The target is a DUF4304 domain-containing protein from Micromonospora: MGDVRATYRAMLRDDIAPALRALGFSSRYSLPDPESWALLGFQSSRFNTSESLTFTVNLCAVSRLVWESRRREQGHLPEKPSPRTFYGHFVWSCRLGHVMPVDKDVWWNLDEDAEAKGVASEVVAAISAYGLPSLRERL

The starting binder is an antibody Fv, with heavy (HC) and light (LC) variable domains: VH: QVQLQESGPGLVKPSETLSLTCTVSGFSVSESSMHWVRQAPGKGLEWLGVITAIGTPYYNTPFTSRLTISVDTSKNQFSLKLSSVTAADTAVYYCARRKHWAFAHWGQGTLVTVSS VL: EIVLTQSPDFQSVTPKEKVTITCRASQSDVFDVHWYQQKPDQSPKLLIKHISILESGIPSRFSGSGSGTDFTLTINSLEAEDAATYYCQQTIVYPLTFGQGTKLEIK

The predicted pose of the binder on its target:
Amino acid sequence: MGDVRATYRAMLRDDIAPALRALGFSSRYSLPDPESWALLGFQSSRFNTSESLTFTVNLCAVSRLVWESRRREQGHLPEKPSPRTFYGHFVWSCRLGHVMPVDKDVWWNLDEDAEAKGVASEVVAAISAYGLPSLRERL
Amino acid sequence: QVQLQESGPGLVKPSETLSLTCTVSGFSVSESSMHWVRQAPGKGLEWLGVITAIGTPYYNTPFTSRLTISVDTSKNQFSLKLSSVTAADTAVYYCARRKHWAFAHWGQGTLVTVSS
Amino acid sequence: EIVLTQSPDFQSVTPKEKVTITCRASQSDVFDVHWYQQKPDQSPKLLIKHISILESGIPSRFSGSGSGTDFTLTINSLEAEDAATYYCQQTIVYPLTFGQGTKLEIK
Repeated sequence: MGDVRATYRAMLRDDIAPALRALGFSSRYSLPDPESWALLGFQSSRFNTSESLTFTVNLCAVSRLVWESRRREQGHLPEKPSPRTFYGHFVWSCRLGHVMPVDKDVWWNLDEDAEAKGVASEVVAAISAYGLPSLRERL
Repeated sequence: QVQLQESGPGLVKPSETLSLTCTVSGFSVSESSMHWVRQAPGKGLEWLGVITAIGTPYYNTPFTSRLTISVDTSKNQFSLKLSSVTAADTAVYYCARRKHWAFAHWGQGTLVTVSS
Repeated sequence: EIVLTQSPDFQSVTPKEKVTITCRASQSDVFDVHWYQQKPDQSPKLLIKHISILESGIPSRFSGSGSGTDFTLTINSLEAEDAATYYCQQTIVYPLTFGQGTKLEIK
């Protein structure tokens, strides 16, 4: 019985990342745009174990001009925003579940290797149907 | 080329429902948030609400009980219904598309008069 | 709700003069505004986005600046065609809001 954290990393690399590239995401899950940062990111629970892992998807978007203006005021901000960080209202941020019809926090679960392709398919479908359009409307 | 065009009756009786359609070309309504803005004669711009790219509406507070914004992706249209209208609802109604956080594209506007 | 207050409400100006219009936000977490020009019987036109970025096709005599809660639209050498009403807008939080407008007339 393997470590589901290794299963999770493999799922992201092998099943999810290629599907997101086909949807138009570049490296590190950004939608390329000259005027905006628009990103998604995966966040695993800090309570995960080698036998059980849950994770969610975070979305964020901000104009590059606004982001750079804030970076001049706060010198420690990174070159581009992190989807896992709340920066305040000047960065639009949202959990994927809150742009889905269920309109609540949604987490996916991995307990074994056999689940990975099914879970990846569900996550990619949710990103394609709800996450991607929500990011695109900010571009 | 991006175009938005409002259509609907120019005259509506008090207490009835104002109904407008925005027909969109040059992009899909499923790619953008689509907004309604109105302007009473001689007055400023008033944001009414939005339907998001995934079909979720948000309405400005004074209109939450009377306003419905909806989308028909197959016709590339979105619409506005405002119920129980009064003379205060007489305005030019605009549809608008947000791009890069600003309203980059506007329809020509259509005047709706509420009168008996 | 974020209120945007423009100043002045109205200004009559001579061609070639510099014109300054201000927009003040009621809350300090508004870092961004957009500017629109509206001529009589026309729809609004996006002029400047993100405080200072001119939209394609907008003459370079228009500029925008600001920070915090105070934002400014400047027309450096007014032309007759610039007679219009100007609105600032915030799109950071719902409900989205416009300033009340500034009408410029040419003498």

Numbering runs sequentially along each chain. Binder residues carry HC or LC, and all others belong to the target. Every structure and outcome here is a model's prediction, plausible but untested by experiment.

At the starting site, HC Ala53 and Ile54 of CDR-H2 lie against a helical surface formed by target Val99, Tyr130, Pro133 and Glu137. In CDR-H3, HC His100 and Trp101 reach the target's C-terminus and the strand from Ala61 to Ser63. The light chain covers target Leu65, Val66, Arg70, His89 and Phe90.

## Mutant 1: HC R98Y

Where is HC R98Y, in CDR-H3, predicted to land relative to the start, our first working design?

Result: Below it. HC Arg98 sits near target Arg138, so removing a like charge looks attractive. Yet the tyrosine mutant cannot be placed reliably, and the contacts leave the loss unexplained.

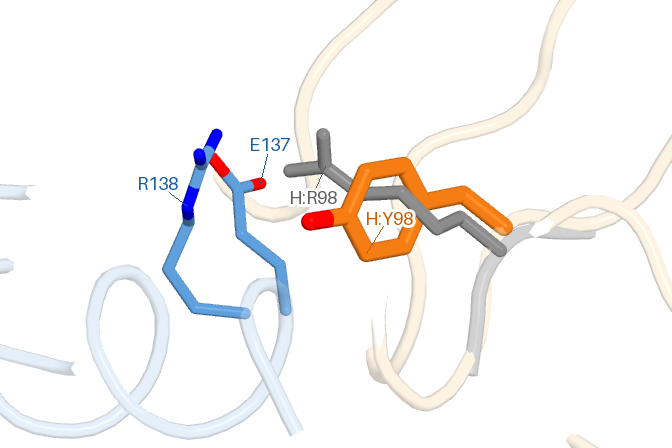
HC R98Y beside target Glu137 and Arg138, with the old side chain gray, the new one orange and target residues blue. These views use one predicted model apiece and draw its polar contacts as dashes; the discussion ignores those that don't recur across predictions.

## Mutant 2: HC T56R

Is HC T56R, in CDR-H2, expected to increase affinity?

Result: Yes, a large increase is expected. Threonine has no consistent partner, whereas arginine forms a salt bridge with target Asp103 and hydrogen bonds to the backbone of His98 and Met100. Its length and charged tip probably let it engage groups beyond threonine's reach. This mutant becomes the working design.

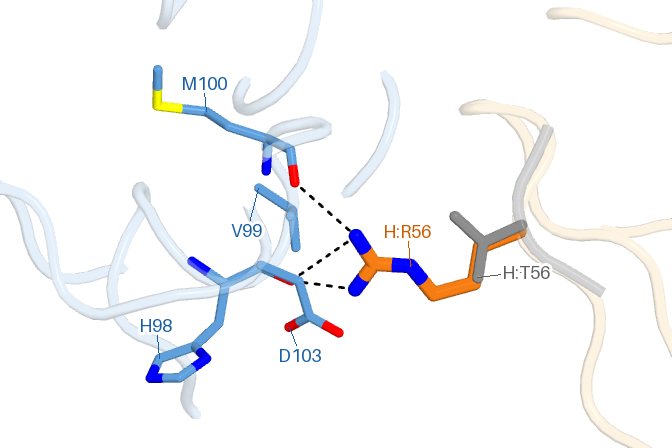
HC T56R with target His98, Val99, Met100 and Asp103.

## Mutant 3: LC F31N and D32I

Which way does predicted binding move with LC F31N and D32I, both in CDR-L1?

Result: Downward. LC Phe31 rests against target Arg70 and Phe90, while asparagine meets Val66 instead. LC Asp32 lies against that valine, which isoleucine only grazes. Losing the aromatic ring may matter, but we cannot separate the two changes.

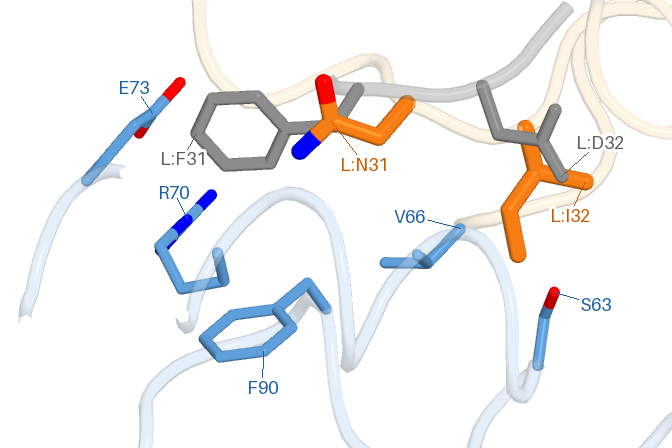
LC F31N and D32I with target Val66, Arg70 and Phe90.

## Mutant 4: HC K99L

Does HC K99L, in CDR-H3, help or hurt modelled binding?

Result: It hurts. Lysine and leucine both just brush target Leu139, so the contacts show no clear cause. Since Leu139 ends the modelled chain, a positive charge may suit its surroundings better.

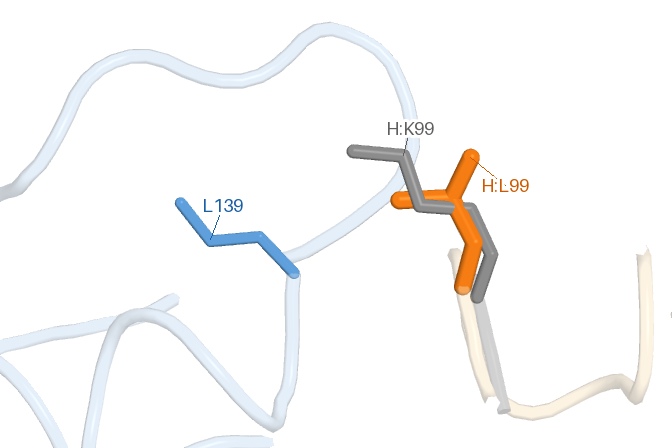
HC K99L beside target Leu139.

## Mutant 5: HC A53Q

What does HC A53Q do to predicted affinity?

Result: It lowers it sharply. HC Ala53 nestles against target Pro133 and Glu137, and its backbone hydrogen bonds to the glutamate. The mutant has no dependable structure, though a polar amide may be a poor match for the proline's nonpolar ring.

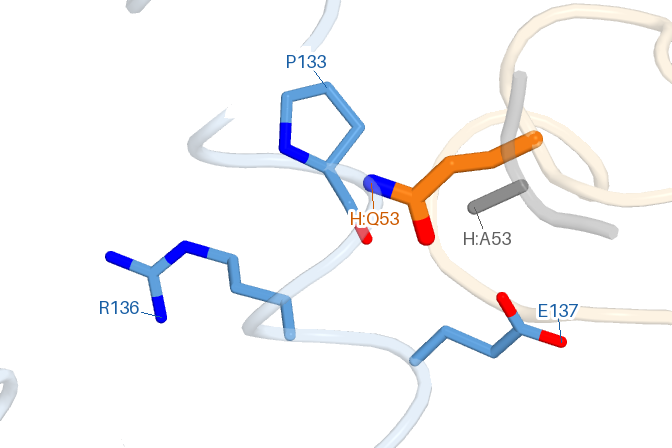
HC A53Q with target Pro133, Arg136 and Glu137.

## Mutant 6: HC I54L

Where does the model place HC I54L relative to the working design?

Result: Below it. Leucine keeps isoleucine's contacts with target Tyr130 and Pro133 but loses Val99. Nearby, HC Ala53 leaves Pro133, and HC Arg56 loses its hydrogen bond to Met100. Moving a side chain's branch point seems enough to unsettle its neighbours in the loop.

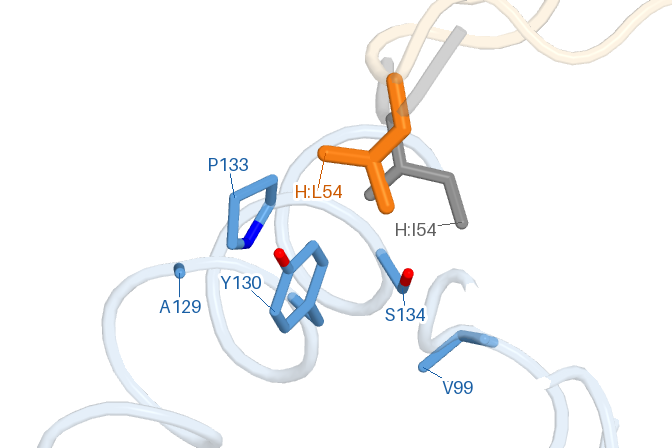
HC I54L with target Val99, Tyr130 and Pro133.

## Mutant 7: HC R98K

Should we expect HC R98K to increase affinity?

Result: No; it is expected to stay about level. Lysine skims target Glu137 and lacks arginine's close approach to Arg138. Keeping the positive charge may leave the local balance much as it was. The working design retains arginine.

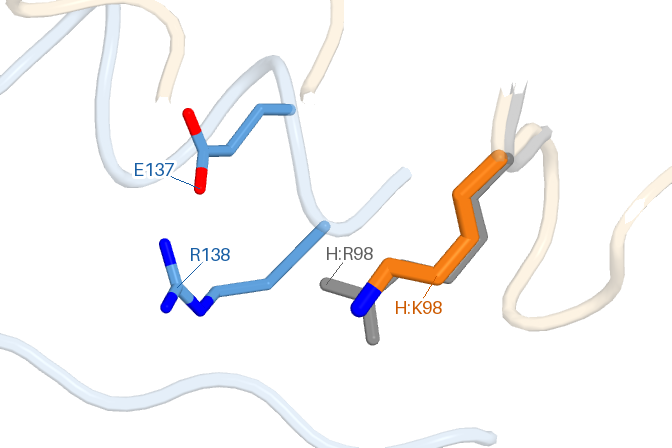
HC R98K beside target Glu137 and Arg138.

## Mutant 8: HC W101P

In which direction does computed binding move with HC W101P?

Result: Steeply downward. In the working design, HC Trp101 covers target Ala61, Val62 and Arg138, with hydrogen bonds to Ser36 and the Arg138 backbone. The mutant's placement is uncertain, but proline lacks both the broad ring and its hydrogen bond donor, and may also distort CDR-H3.

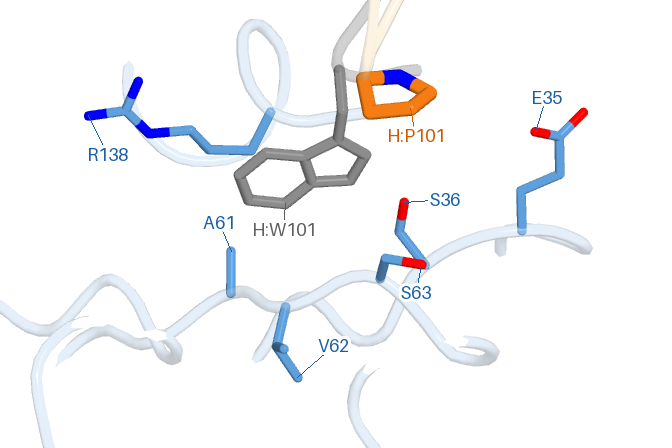
HC W101P laid onto the working design's pose, with target Ser36, Ala61, Val62 and Arg138.

## Mutant 9: HC A53I and R56T

Is pairing HC A53I with R56T predicted to help or hurt?

Result: It hurts badly. HC Ile53 touches target Pro133, Arg136 and Glu137 but lacks alanine's backbone hydrogen bond, while HC Ser33 gains contact with Glu137. HC Thr56 gives up arginine's salt bridge and hydrogen bonds. Given mutant 2, that reversal probably explains much of the loss, leaving isoleucine's own effect unclear.

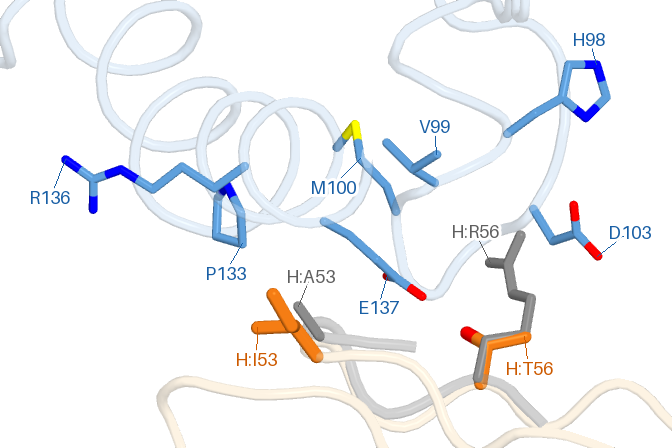
HC A53I and R56T with target His98, Met100, Asp103, Pro133, Arg136 and Glu137.

## Mutant 10: LC D29Q

What does LC D29Q, in CDR-L1, do to modelled affinity?

Result: It lowers it greatly. LC Asp29 makes only glancing contact with target Arg70, His89 and Phe90, and the mutant yields no trustworthy pose. Attraction between aspartate and Arg70 could contribute, but such light contacts do not explain so large a drop.

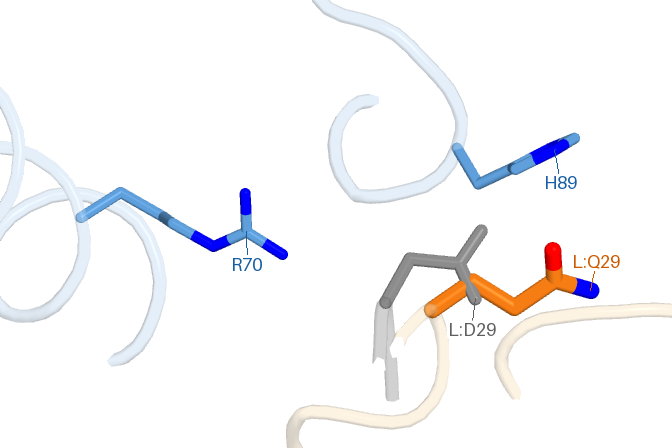
LC D29Q beside target Arg70 and His89.

## Mutant 11: HC H100I

Where is HC H100I predicted to stand against the working design?

Result: Far below it. HC His100 lies against target Glu35 and Leu139, hydrogen bonding to the first and pairing backbones with the second. The model cannot settle the mutant's position. Isoleucine's side chain offers no hydrogen bond, so it plausibly suits the glutamate poorly.

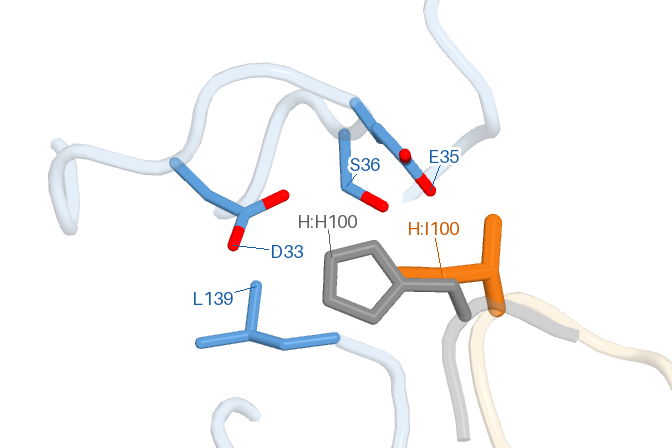
HC H100I with target Asp33, Glu35, Ser36 and Leu139.

## Mutant 12: HC R56Q and LC K49H

Are HC R56Q and the framework change LC K49H expected to raise affinity?

Result: No; a large decrease is expected. HC Arg56 forms a salt bridge with target Asp103, and LC Lys49 another with Glu35. Glutamine is neutral and histidine mostly so, which probably sacrifices both. With paired changes and no reliable structure, we cannot divide the blame.

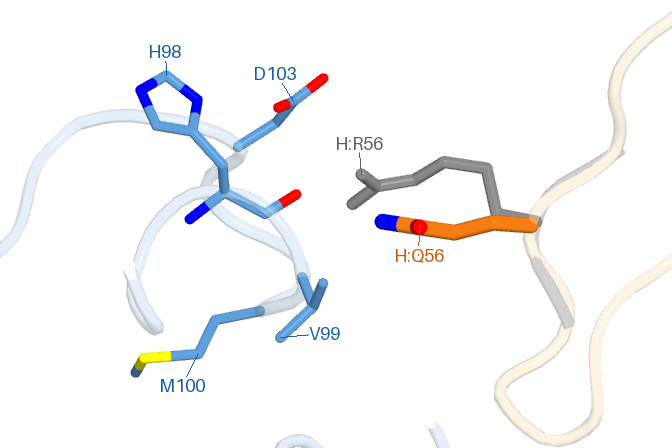
HC R56Q laid onto the working design's pose, with target His98, Val99, Met100 and Asp103.

## Mutant 13: HC S33R and LC Y94R

Which way does predicted binding go with HC S33R in CDR-H1 and LC Y94R in CDR-L3?

Result: Downward. HC Arg33 turns serine's faint contact with target Glu137 into a salt bridge, but brings positive charge near Arg138. LC Arg94 loses tyrosine's light touch on Arg138. Elsewhere, HC Trp101 gains packing against Ser36 and HC Ile54 loses Pro133. Repulsion may offset the new bridge, though neither change is tested alone.

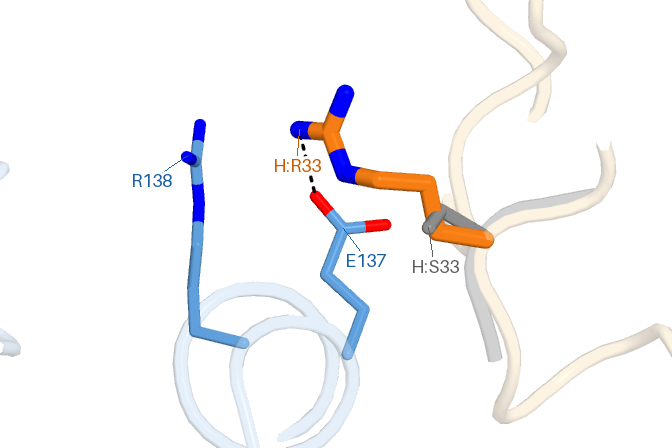
HC S33R beside target Glu137 and Arg138.

## Mutant 14: HC R56I

Does HC R56I help or hurt computed binding?

Result: It hurts a great deal. No clear binding arrangement emerges, but isoleucine's hydrocarbon side chain cannot reproduce arginine's bonds to target Asp103 and the nearby backbone. As with threonine and glutamine, reach and charge appear to be what is missing.

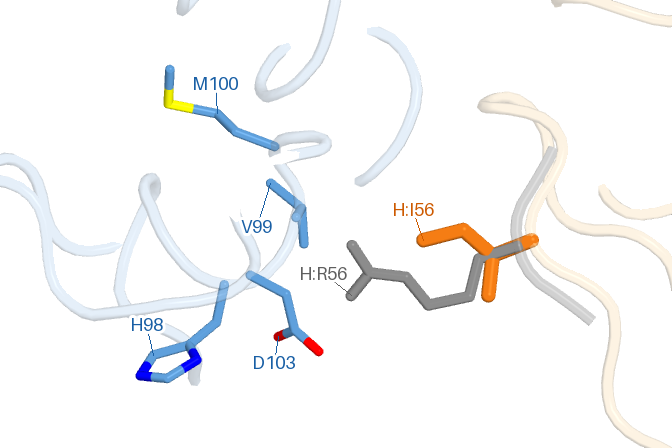
HC R56I with target His98, Val99, Met100 and Asp103.

## Mutant 15: LC F31Y

What does LC F31Y do to predicted affinity?

Result: It raises it, and this mutant becomes the working design. The contacts do not tell us why. Phenylalanine rests on target Arg70 and Phe90, whereas tyrosine holds no persistent contact in this model, and HC Ile54 also loses Pro133. Chemically, the change keeps the ring and adds a hydroxyl.

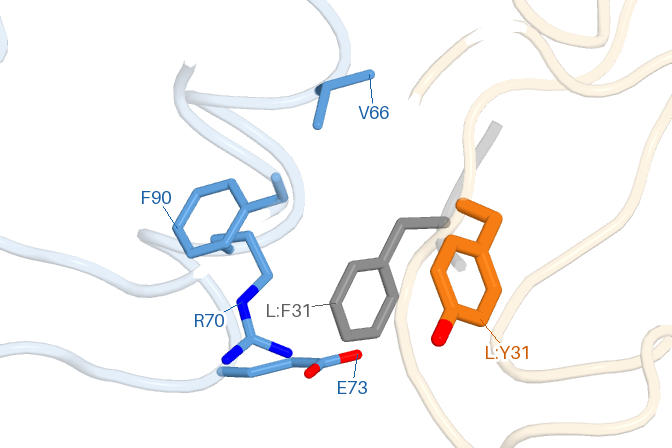
LC F31Y with target Val66, Arg70, Glu73 and Phe90.

## Mutant 16: HC A53L and R98Y

Where is a mutant with HC A53L and R98Y predicted to land relative to the working design?

Result: Far above it, and both changes are kept. HC Leu53 preserves alanine's contacts and adds target Arg136. HC Tyr98 lies against Glu137 and Arg138, replacing an arginine that by now bridges to the first while facing the second's like charge. HC Ser33 gains a hydrogen bond to Glu137, HC Thr52 meets the same glutamate, and HC Ile54 regains Pro133, although HC His100 loses its backbone bond to Leu139.

The pair seems to improve the fit around this helix. Recall that HC R98Y alone does worse in mutant 1. Its effect may depend on its surroundings, or leucine may outweigh its cost, but no mutant isolates HC A53L.

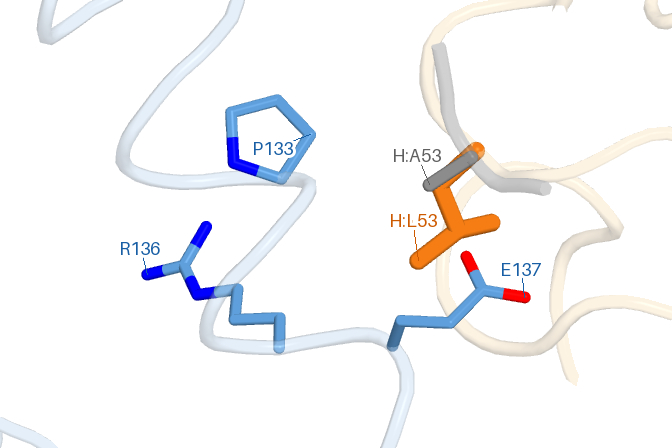
HC A53L with target Pro133, Arg136 and Glu137.

## What does this target want?

The best design carries HC A53L, T56R and R98Y with LC F31Y, and is predicted to bind far better than the start.

Its sequence is: VH: QVQLQESGPGLVKPSETLSLTCTVSGFSVSESSMHWVRQAPGKGLEWLGVITLIGRPYYNTPFTSRLTISVDTSKNQFSLKLSSVTAADTAVYYCARYKHWAFAHWGQGTLVTVSS VL: EIVLTQSPDFQSVTPKEKVTITCRASQSDVYDVHWYQQKPDQSPKLLIKHISILESGIPSRFSGSGSGTDFTLTINSLEAEDAATYYCQQTIVYPLTFGQGTKLEIK

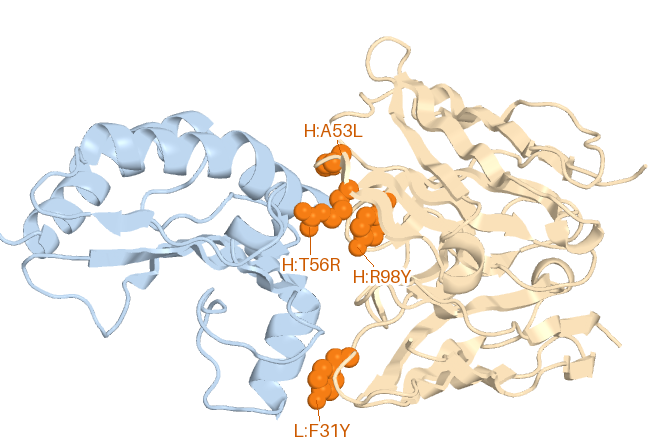
The whole final complex, with the target pale blue, the binder pale orange and side chains that differ from the start as orange spheres.

This interface is modelled with confidence. In CDR-H2, the predictions favor arginine at HC 56 for target Asp103 and the nearby backbone, and isoleucine at HC 54 for Val99, Tyr130 and Pro133. Along the helix from Pro133 to Arg138, they favor nonpolar HC Leu53 together with aromatic HC Tyr98.

In CDR-H3, they favor keeping HC Lys99, His100 and Trp101, which hold the target's C-terminus while the tryptophan ring covers the strand. On the light chain, they favor LC Asp29 and Tyr31, which in the final complex hydrogen bond to target His89 and Arg70 respectively. LC Lys49 retains its salt bridge to Glu35, though it is never varied alone.

The predictions argue against shorter, neutral residues at HC 56, glutamine at HC 53 or LC 29, leucine at HC 54, aliphatic replacements at HC 99 or 100, and proline at HC 101. More tentatively, they discourage adding positive charge beside target Arg138, even when it brings a salt bridge to Glu137.